Student: The target is a DUF1993 domain-containing protein from Cellvibrio: MNPIPVFIRYLQQLQHMLRLMEAHTQGDCQLLGQQLHPHMLPLLAQVRTAANFAPRALCPLLGRERIGFENSDHSYAGLQQQLAETIQWLTQLPTEDITPACASISDKAGFQDLDLPAQEYLQQYALPNFFFHLGMAYAIARHAGVPLSKGDFDGYHQYPPGFSFV

The starting minibinder is: RRRRREELKLETLQGYLELMIERAGLDPNSPDARLARQAIARRGPELEPEDVEYIFYQAREEGRRLRRQ

The predicted pose of the binder on its target:
């Protein structure tokens, strides 16, 4: 198993989406406090939580103490710095398939203490949660009027300027 | 250092809560806000960011229940 390319790709897409958010708002950071619902995390927290799922997934797989790249700069620049540091750390990791350091991985999911087989932890817990928060960031920005499309999320879909189905 | 990392993480979670209180238009001195802050302070090292939204929800529900009394 090697989830590193998946994290790098989608963190780079998140950097791209943040650039579009910054351009759309002319640098106004009020967007970063937006929420889809009053009881849901704001956009900036969705971005940071998504980014932190990369070391949250990989550190236990590699048998390393968990690290993070959070900073106290709650602007577009602070978010980009965290993303850049996370991506840089990922690119320094081994490129071959990862043999889990332990058969089981522990984590805390709200009230629940998890203890999962390593492949289940990665494929059914860490990666889906990474995409959950990434999707929330996309949804908040789209809801707020940022002109994002599916291609800005995944880097695969294309809707070039001037193209029309109709 | 572990201790410094835990302090920074706690400050981050507290920051998310304060933003949510402000965005919700909740009185920062209300029982709801106080309950949420206390929960984060007591549980800090155990929490992840995803827990903050559930704590806020619970504090709002508990504050609503107390006002009905």
């Amino acid at each position: 198993m090697n989830p590193i390319p998946v994290f790098i790709r989608y963190l780079q897409q998140l950097q791209h989406m943040l650039r579009l958010m910054e351009a759309h708002t002319q640098g106004d950071c009020q967007l970063l406090g937006q929420q889809l619902h009053p009881h849901m995390l704001p956009l900036l927290a969705q971005v940071r939580t998504a980014a932190n799922f990369a070391p949250r997934a990989l550190c236990p797989l590699l048998g390393r103490e968990r690290i993070g790249f959070e900073n106290s700069d709650h602007s577009y620049a602070g978010l980009q710095q965290q993303l850049a540091e996370t991506i840089q750390w990922l690119t320094q990791l081994p490129t071959e398939d990862i043999t889990p350091a332990c058969a089981s991985i522990s984590d805390k999911a709200g009230f629940q203490d998890l203890d999962l087989p390593a492949q289940e932890y990665l494929q059914q817990y860490a990666l889906p949660n990474f995409f959950f928060h990434l999707g929330m960031a996309y949804a908040i920005a789209r809801h707020a009027g940022v002109p994002l499309s599916k291609g800005d999320f995944d880097g695969y879909h294309q809707y070039p300027p001037g193209f029309s189905f109709v | 250092r572990r201790r410094r990392r835990e302090e920074l993480k706690l400050e981050t979670l507290q920051g998310y809560l304060e933003l949510m209180i402000e965005r919700a238009g909740l009185d920062p001195n209300s029982p709801d806000a106080r309950l949420a802050r206390q929960a984060i302070a007591r549980r800090g090292p155990e929490l992840e960011p995803e827990d903050v939204e559930y704590i806020f929800y619970q504090a709002r529900e508990e504050g609503r229940r107390l006002r009905r009394q």

Tutor: All structures and binding effects here are computational predictions about the interface, not measurements.

Student: Binder Thr12 has no steady target contact. If we make T12N, do we lose predicted affinity?

Tutor: No, we are predicted to gain a great deal. Asn12 hydrogen-bonds to the target's Glu70, His74 and Asn71 backbone, probably because its amide reaches farther than threonine's hydroxyl. This becomes the parent, the design we build on.

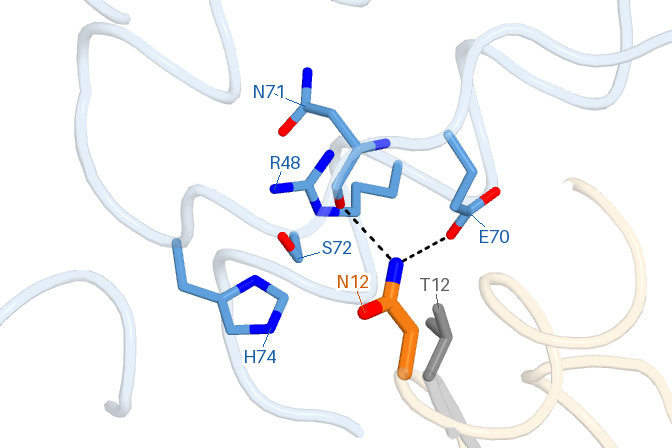
T12N near target Glu70, Asn71 and His74, with the old side chain gray, the new orange and target residues blue. In every panel, a dashed line is a polar contact in that particular model; some don't hold up in repeat predictions, and the text doesn't count them.

Student: Binder Lys9 lies near target Arg66, Leu19 touches target Pro42, and Glu50 pairs with target Arg56. What is your estimate for K9R, L19Q and E50I?

Tutor: Binding is predicted to weaken greatly, with no reliable pose. Losing the salt bridge and a nonpolar contact may both contribute.

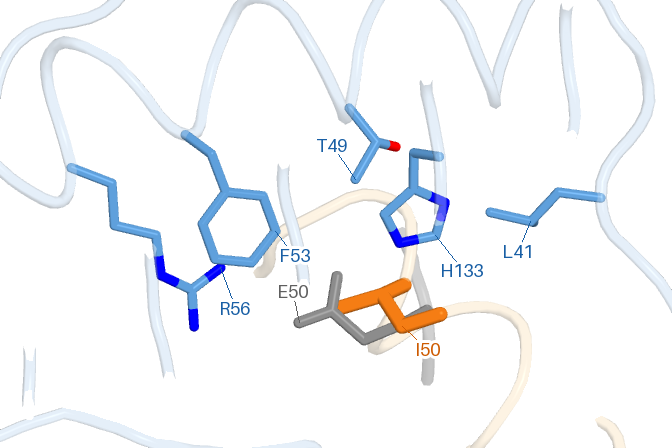
E50I near target Phe53 and Arg56.

Student: Binder Leu8 touches target Asn71 and Ser72, Gly15 has no steady partner, and Leu19 meets target Pro42. True or false: L8I, G15S and L19I together loosen predicted binding.

Tutor: False; predicted binding tightens, making this the parent. Ile8 rests against target Glu70 and Asn71, Ser15 hydrogen-bonds to target His74 in place of binder Asn12, and Ile19 spans target Gly33 and Pro42. The fit may be closer, though no single mutation can take credit.

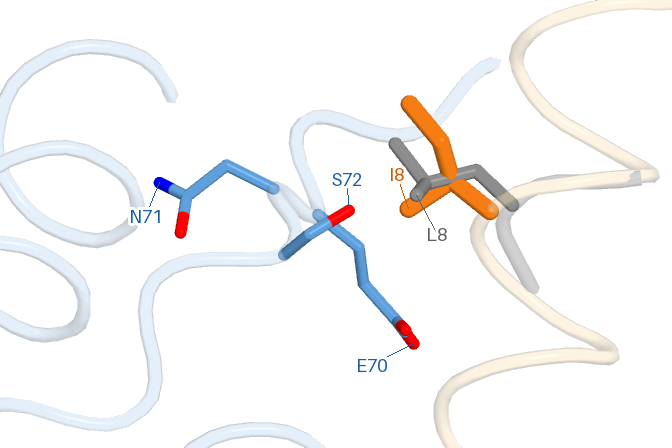
L8I beside target Glu70, Asn71 and Ser72.

Student: Binder Arg5 grazes target Ile67 and Gly68, Arg23 hydrogen-bonds to the target's Gly33 backbone, and Phe56 touches target His39. Is the variant with R5K, R23I and F56H expected to bind less well than the parent?

Tutor: Yes, it is expected to bind far less well. Lys5 bonds to the target's Gly68 backbone and His56 still meets target His39. Ile23 touches target Gln35 but cannot replace arginine's hydrogen bond, one plausible cost.

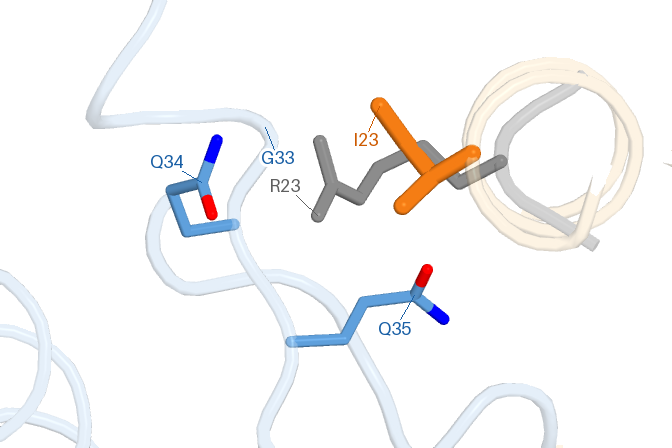
R23I near target Gly33, Gln34 and Gln35.

Student: Binder Ile8 sits against target Glu70 and Asn71. Is it correct that I8F outperforms the parent?

Tutor: Incorrect; it is predicted to underperform. Phe8 also reaches target Ser72, but binder Met20 and Tyr54 lose target Met40 and Phe111, respectively. The ring may shift the binder's seating.

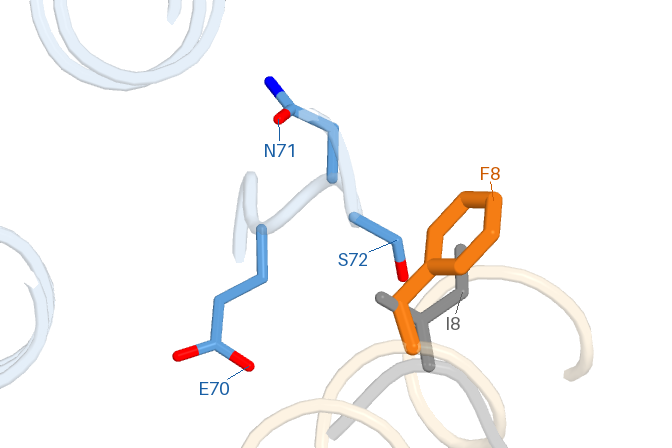
I8F beside target Glu70, Asn71 and Ser72.

Student: Binder Glu11 brushes target Ser72, Tyr16 covers target Leu44 and Ala45, and Arg23 holds target Gly33. With E11S, Y16D and R23Q, do we lose computed affinity?

Tutor: Yes, predicted affinity falls. Ser11 has no steady contact, while Asp16 and Gln23 only skim the target. The shorter side chains probably sacrifice packing and the backbone hydrogen bond.

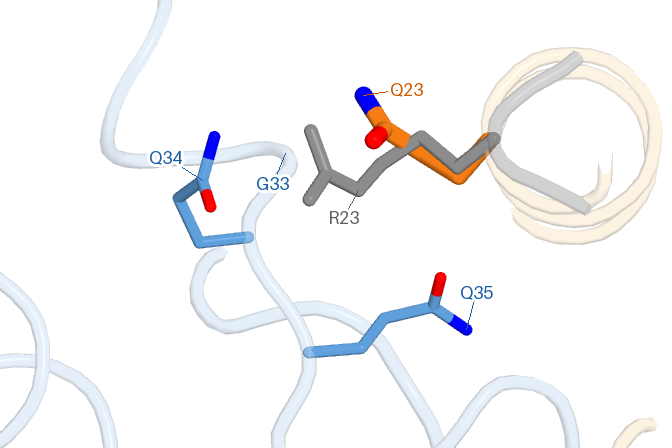
R23Q near target Gly33, Gln34 and Gln35.

Student: Binder Arg64 has no steady partner. Does R64E, combined with E11S and Y16D, strengthen, weaken or preserve modelled binding?

Tutor: Weakens it, by this prediction. Ser11 and Glu64 make no lasting contact, and Asp16 just grazes target Ala45. Binder Arg23 remains this round, so lost tyrosine packing is a plausible shared cause.

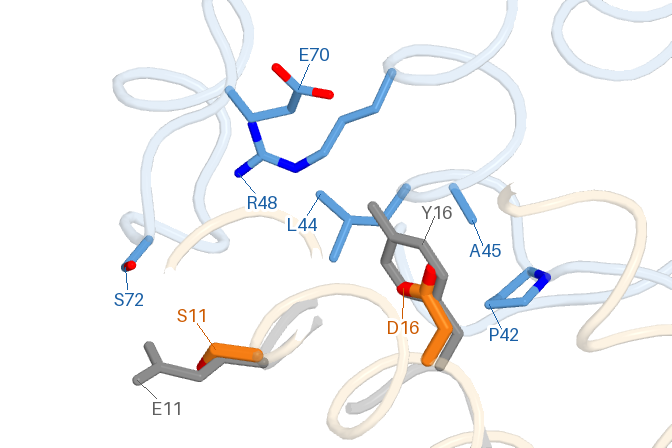
Y16D and E11S with target Leu44, Ala45 and Ser72.

Student: Binder Ile8 touches target Glu70, Ser15 bonds to target His74, and Tyr16 covers target Leu44. True or false: I8Y, S15R and Y16R together loosen computed binding.

Tutor: True, predicted binding is far weaker, and no dependable pose emerges. Added bulk may crowd the target's loop, and the arginines might repel target Arg48.

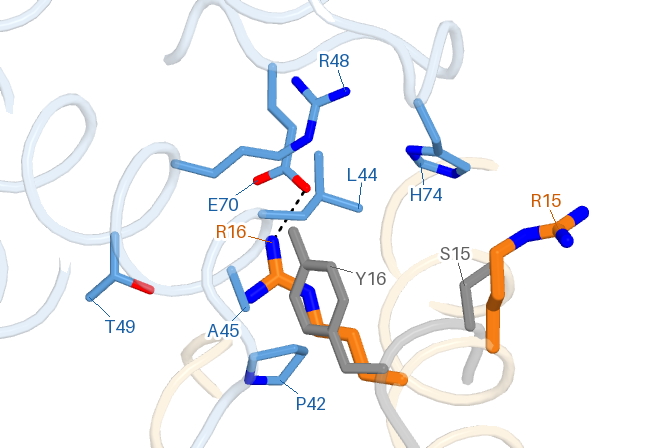
Y16R and S15R with target Leu44, Arg48 and His74.

Student: Binder Glu7 lacks a steady contact, Tyr16 covers target Leu44 and Ala45, and Pro49 meets target Thr49. Are E7R, Y16D and P49A together expected to weaken binding?

Tutor: No, comparable binding is expected, and the parent stays. Arg7 finds no partner and Ala49 makes only glancing contact, but Asp16 forms a salt bridge with target Arg48, which may offset lost packing.

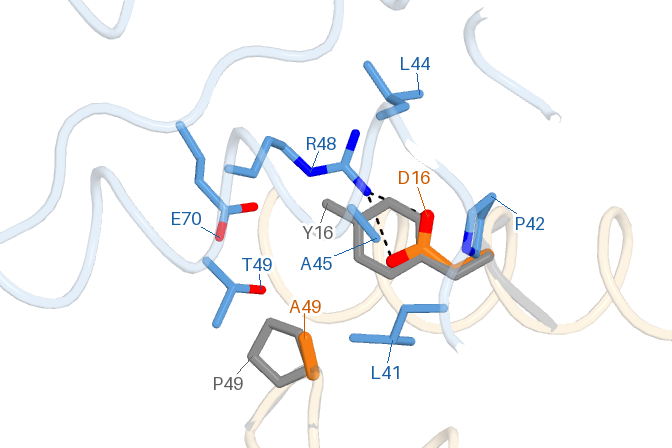
Y16D and P49A with target Ala45, Arg48 and Thr49.

Student: Binder Arg23 and Glu53 bond to the target's backbone at Gly33 and Leu41, while binder Pro49 touches target Thr49. Is it correct that R23I, P49L and E53L together beat the parent?

Tutor: Incorrect; the prediction is far worse. Ile23 meets target Gln35, Leu49 target Ala45 and Arg48, and Leu53 target His39 and Met40. This packing apparently cannot replace the hydrogen bonds.

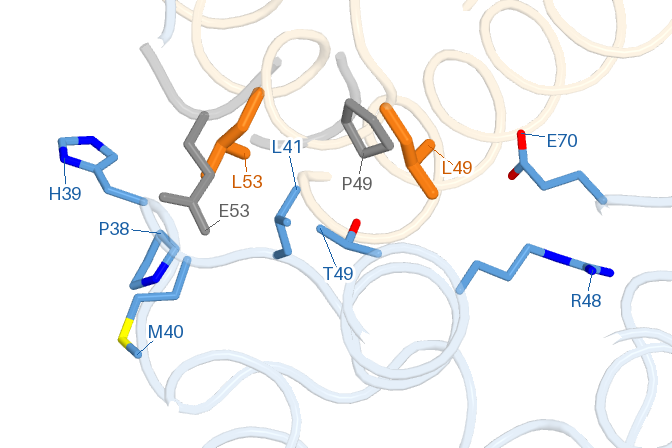
E53L and P49L with target Met40, Leu41 and Thr49.

Student: Binder Ile8, Ser15 and Glu53 engage target Glu70, His74 and Leu41, respectively. If we make I8N, S15H and E53F, do we lose modelled affinity?

Tutor: Yes, predicted affinity falls sharply. Asn8 hydrogen-bonds to target Ser72 and the Glu70 backbone, His15 leans on target His74, and Phe53 meets target His39. The new bonds may not repay those that binder Ser15 and Glu53 provide.

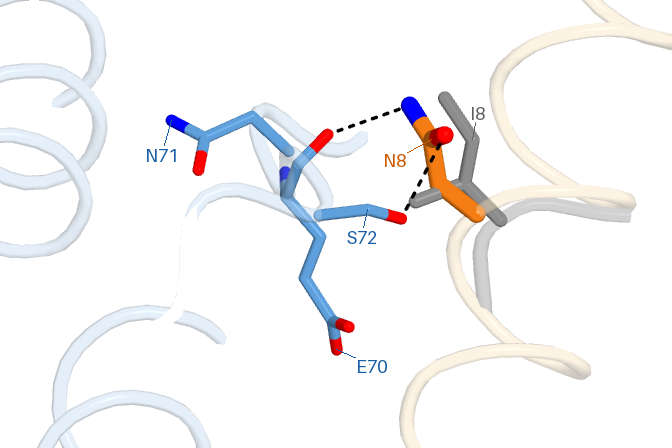
I8N beside target Glu70, Asn71 and Ser72.

Student: Binder Ile8 touches target Glu70, Met20 nestles against target His39, Met40 and Pro42, and Glu50 pairs with target Arg56. Your estimate for I8R, M20S and E50S?

Tutor: Binding is expected to weaken greatly, with no trustworthy placement. Serine probably replaces neither methionine's nonpolar bulk nor glutamate's charge, and Arg8 may also contribute.

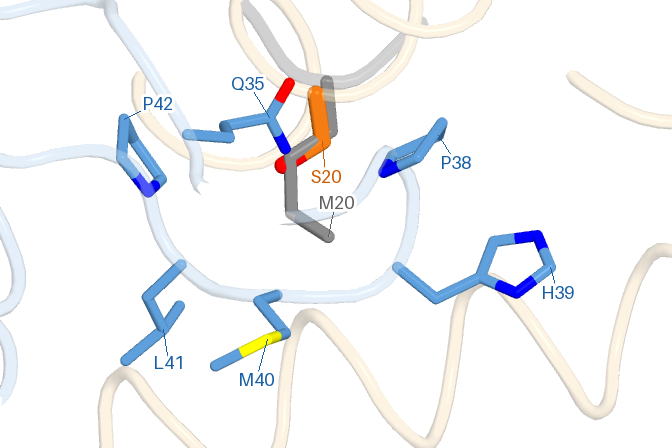
M20S, overlaid on the parent's pose, near target His39, Met40 and Pro42.

Student: Binder Asp32 has no stable target contact. True or false: D32E is predicted to bind less tightly than the parent.

Tutor: False; computed binding is roughly equal, so the parent stays. Glu32 keeps the charge and remains off the interface, which likely explains it.

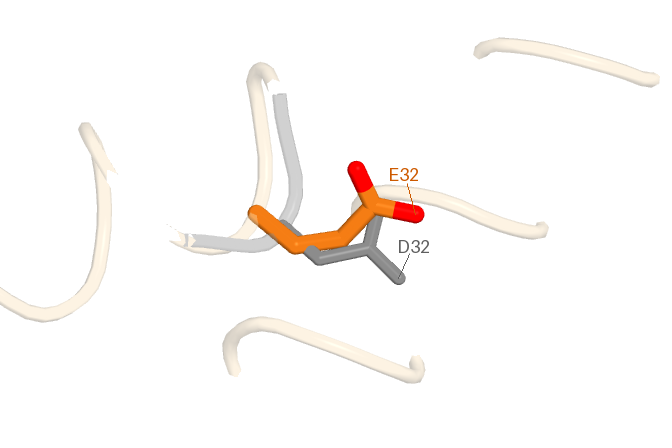
D32E, with no target residue close enough to draw.

Student: Binder Arg4 also lacks a steady partner. Would the R4E variant be expected to bind less well?

Tutor: No, similar binding is expected, and the parent is kept. Binder Glu46 regains a contact with target Lys108, but Glu4 stays unengaged, so its charge seems unimportant.

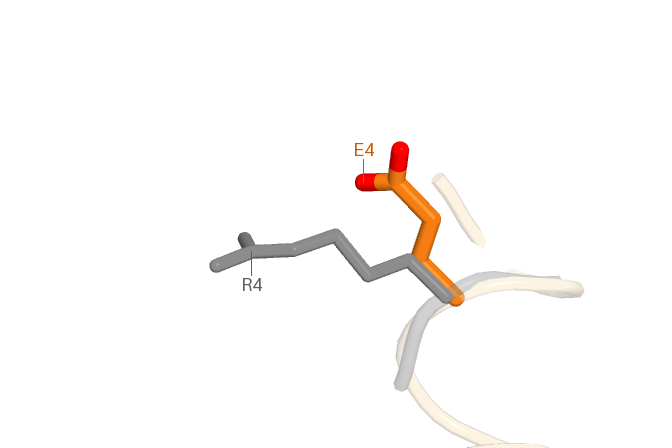
R4E, with no target residue within drawing range.

Student: Returning to binder Ile8, against target Glu70 and Asn71, is it correct that I8S outperforms the parent?

Tutor: Incorrect; it is predicted to underperform. Ser8 touches the same residues, yet contacts with target Met40 and Phe111 are lost, as with I8F. A medium-sized aliphatic side chain may seat the helix best.

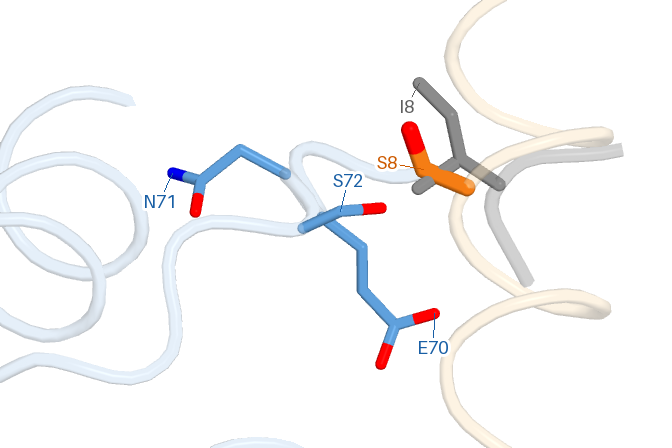
I8S beside target Glu70, Asn71 and Ser72.

Student: Binder Arg3 makes no lasting target contact. Does R3E cost computed affinity?

Tutor: No, predicted affinity is kept, presumably because Glu3 has no partner either. The parent is unchanged.

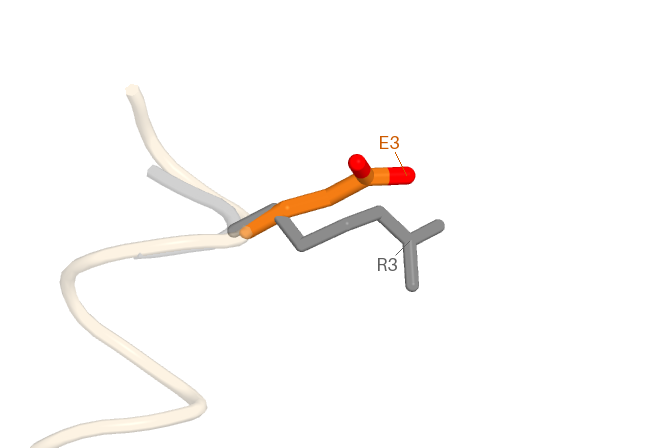
R3E, with no target residue near enough to show.

Student: Binder Pro49 rests on target Thr49. Could you estimate whether P49L strengthens, weakens or preserves binding?

Tutor: Weakens it, by this prediction. Leu49 also reaches target Arg48 and Glu70, but binder Ile8 loses target Glu70, and binder Ser15 its bond to target His74. Hydrogen bonds form elsewhere, so contacts alone don't explain this. Proline may help by starting the third helix compactly.

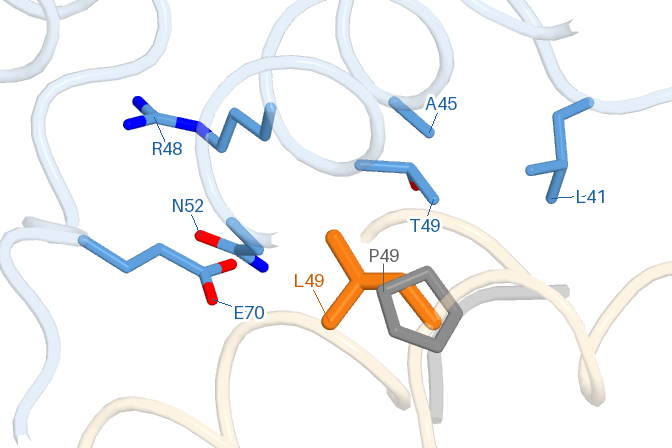
P49L near target Arg48, Thr49 and Glu70.

Student: Binder Ser15, Tyr16 and Arg23 engage target His74, Leu44 and Gly33, respectively. True or false: S15G, Y16D and R23Q together loosen predicted binding.

Tutor: True, modelled binding is weaker. Gly15 has no steady contact, and Asp16 and Gln23 merely brush the target. Lost hydrogen bonds and packing probably add up.

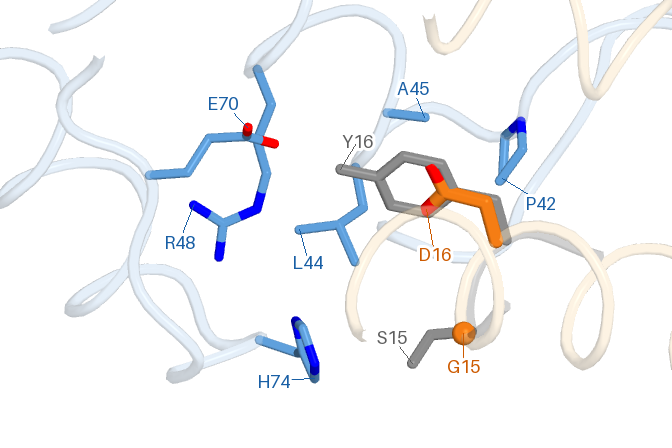
Y16D and S15G with target Leu44, Ala45 and His74.

Student: Which design comes out best overall?

Tutor: The parent from round three, carrying L8I, T12N, G15S and L19I, is predicted to bind far better than the start: RRRRREEIKLENLQSYLEIMIERAGLDPNSPDARLARQAIARRGPELEPEDVEYIFYQAREEGRRLRRQ

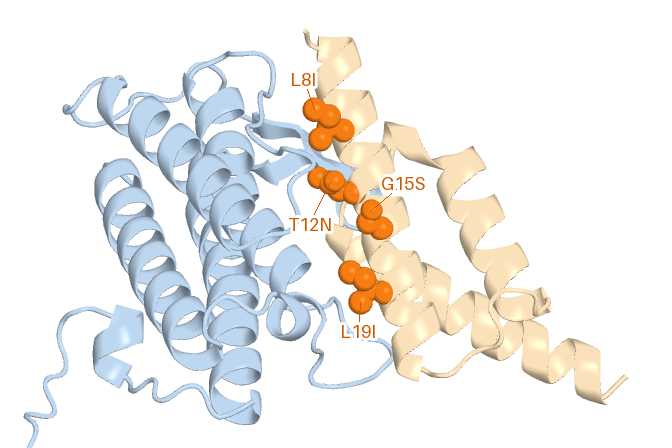
The final complex, with the target pale blue, the binder pale orange and mutated side chains as orange spheres.

Student: What does this target want from a binder?

Tutor: The predictions favor compact hydrogen-bonding groups facing the target's Glu70 to His74 loop. Binder Asn12 has the clearest support, accompanied by Ser15 and a medium aliphatic Ile8. Farther along that helix, they favor Tyr16, Ile19 and Met20 over the largely nonpolar target patch from Met40 to Ala45.

They also favor keeping binder Arg23 and Glu53 for bonds to the target's backbone, acidic binder Glu48 and Glu50 beside target Arg56, Pro49 against target Thr49, and aromatic binder Phe56 and Tyr57 on target His39. Most of these roles are inferred from contacts or combined mutations.

They disfavor phenylalanine or serine at binder position 8, leucine at 49, and combinations that trade polar anchors for hydrophobic groups. Aspartate at 16 breaks even only in the variant where it pairs with target Arg48. The mutations at binder positions 3, 4 and 32 make little predicted difference.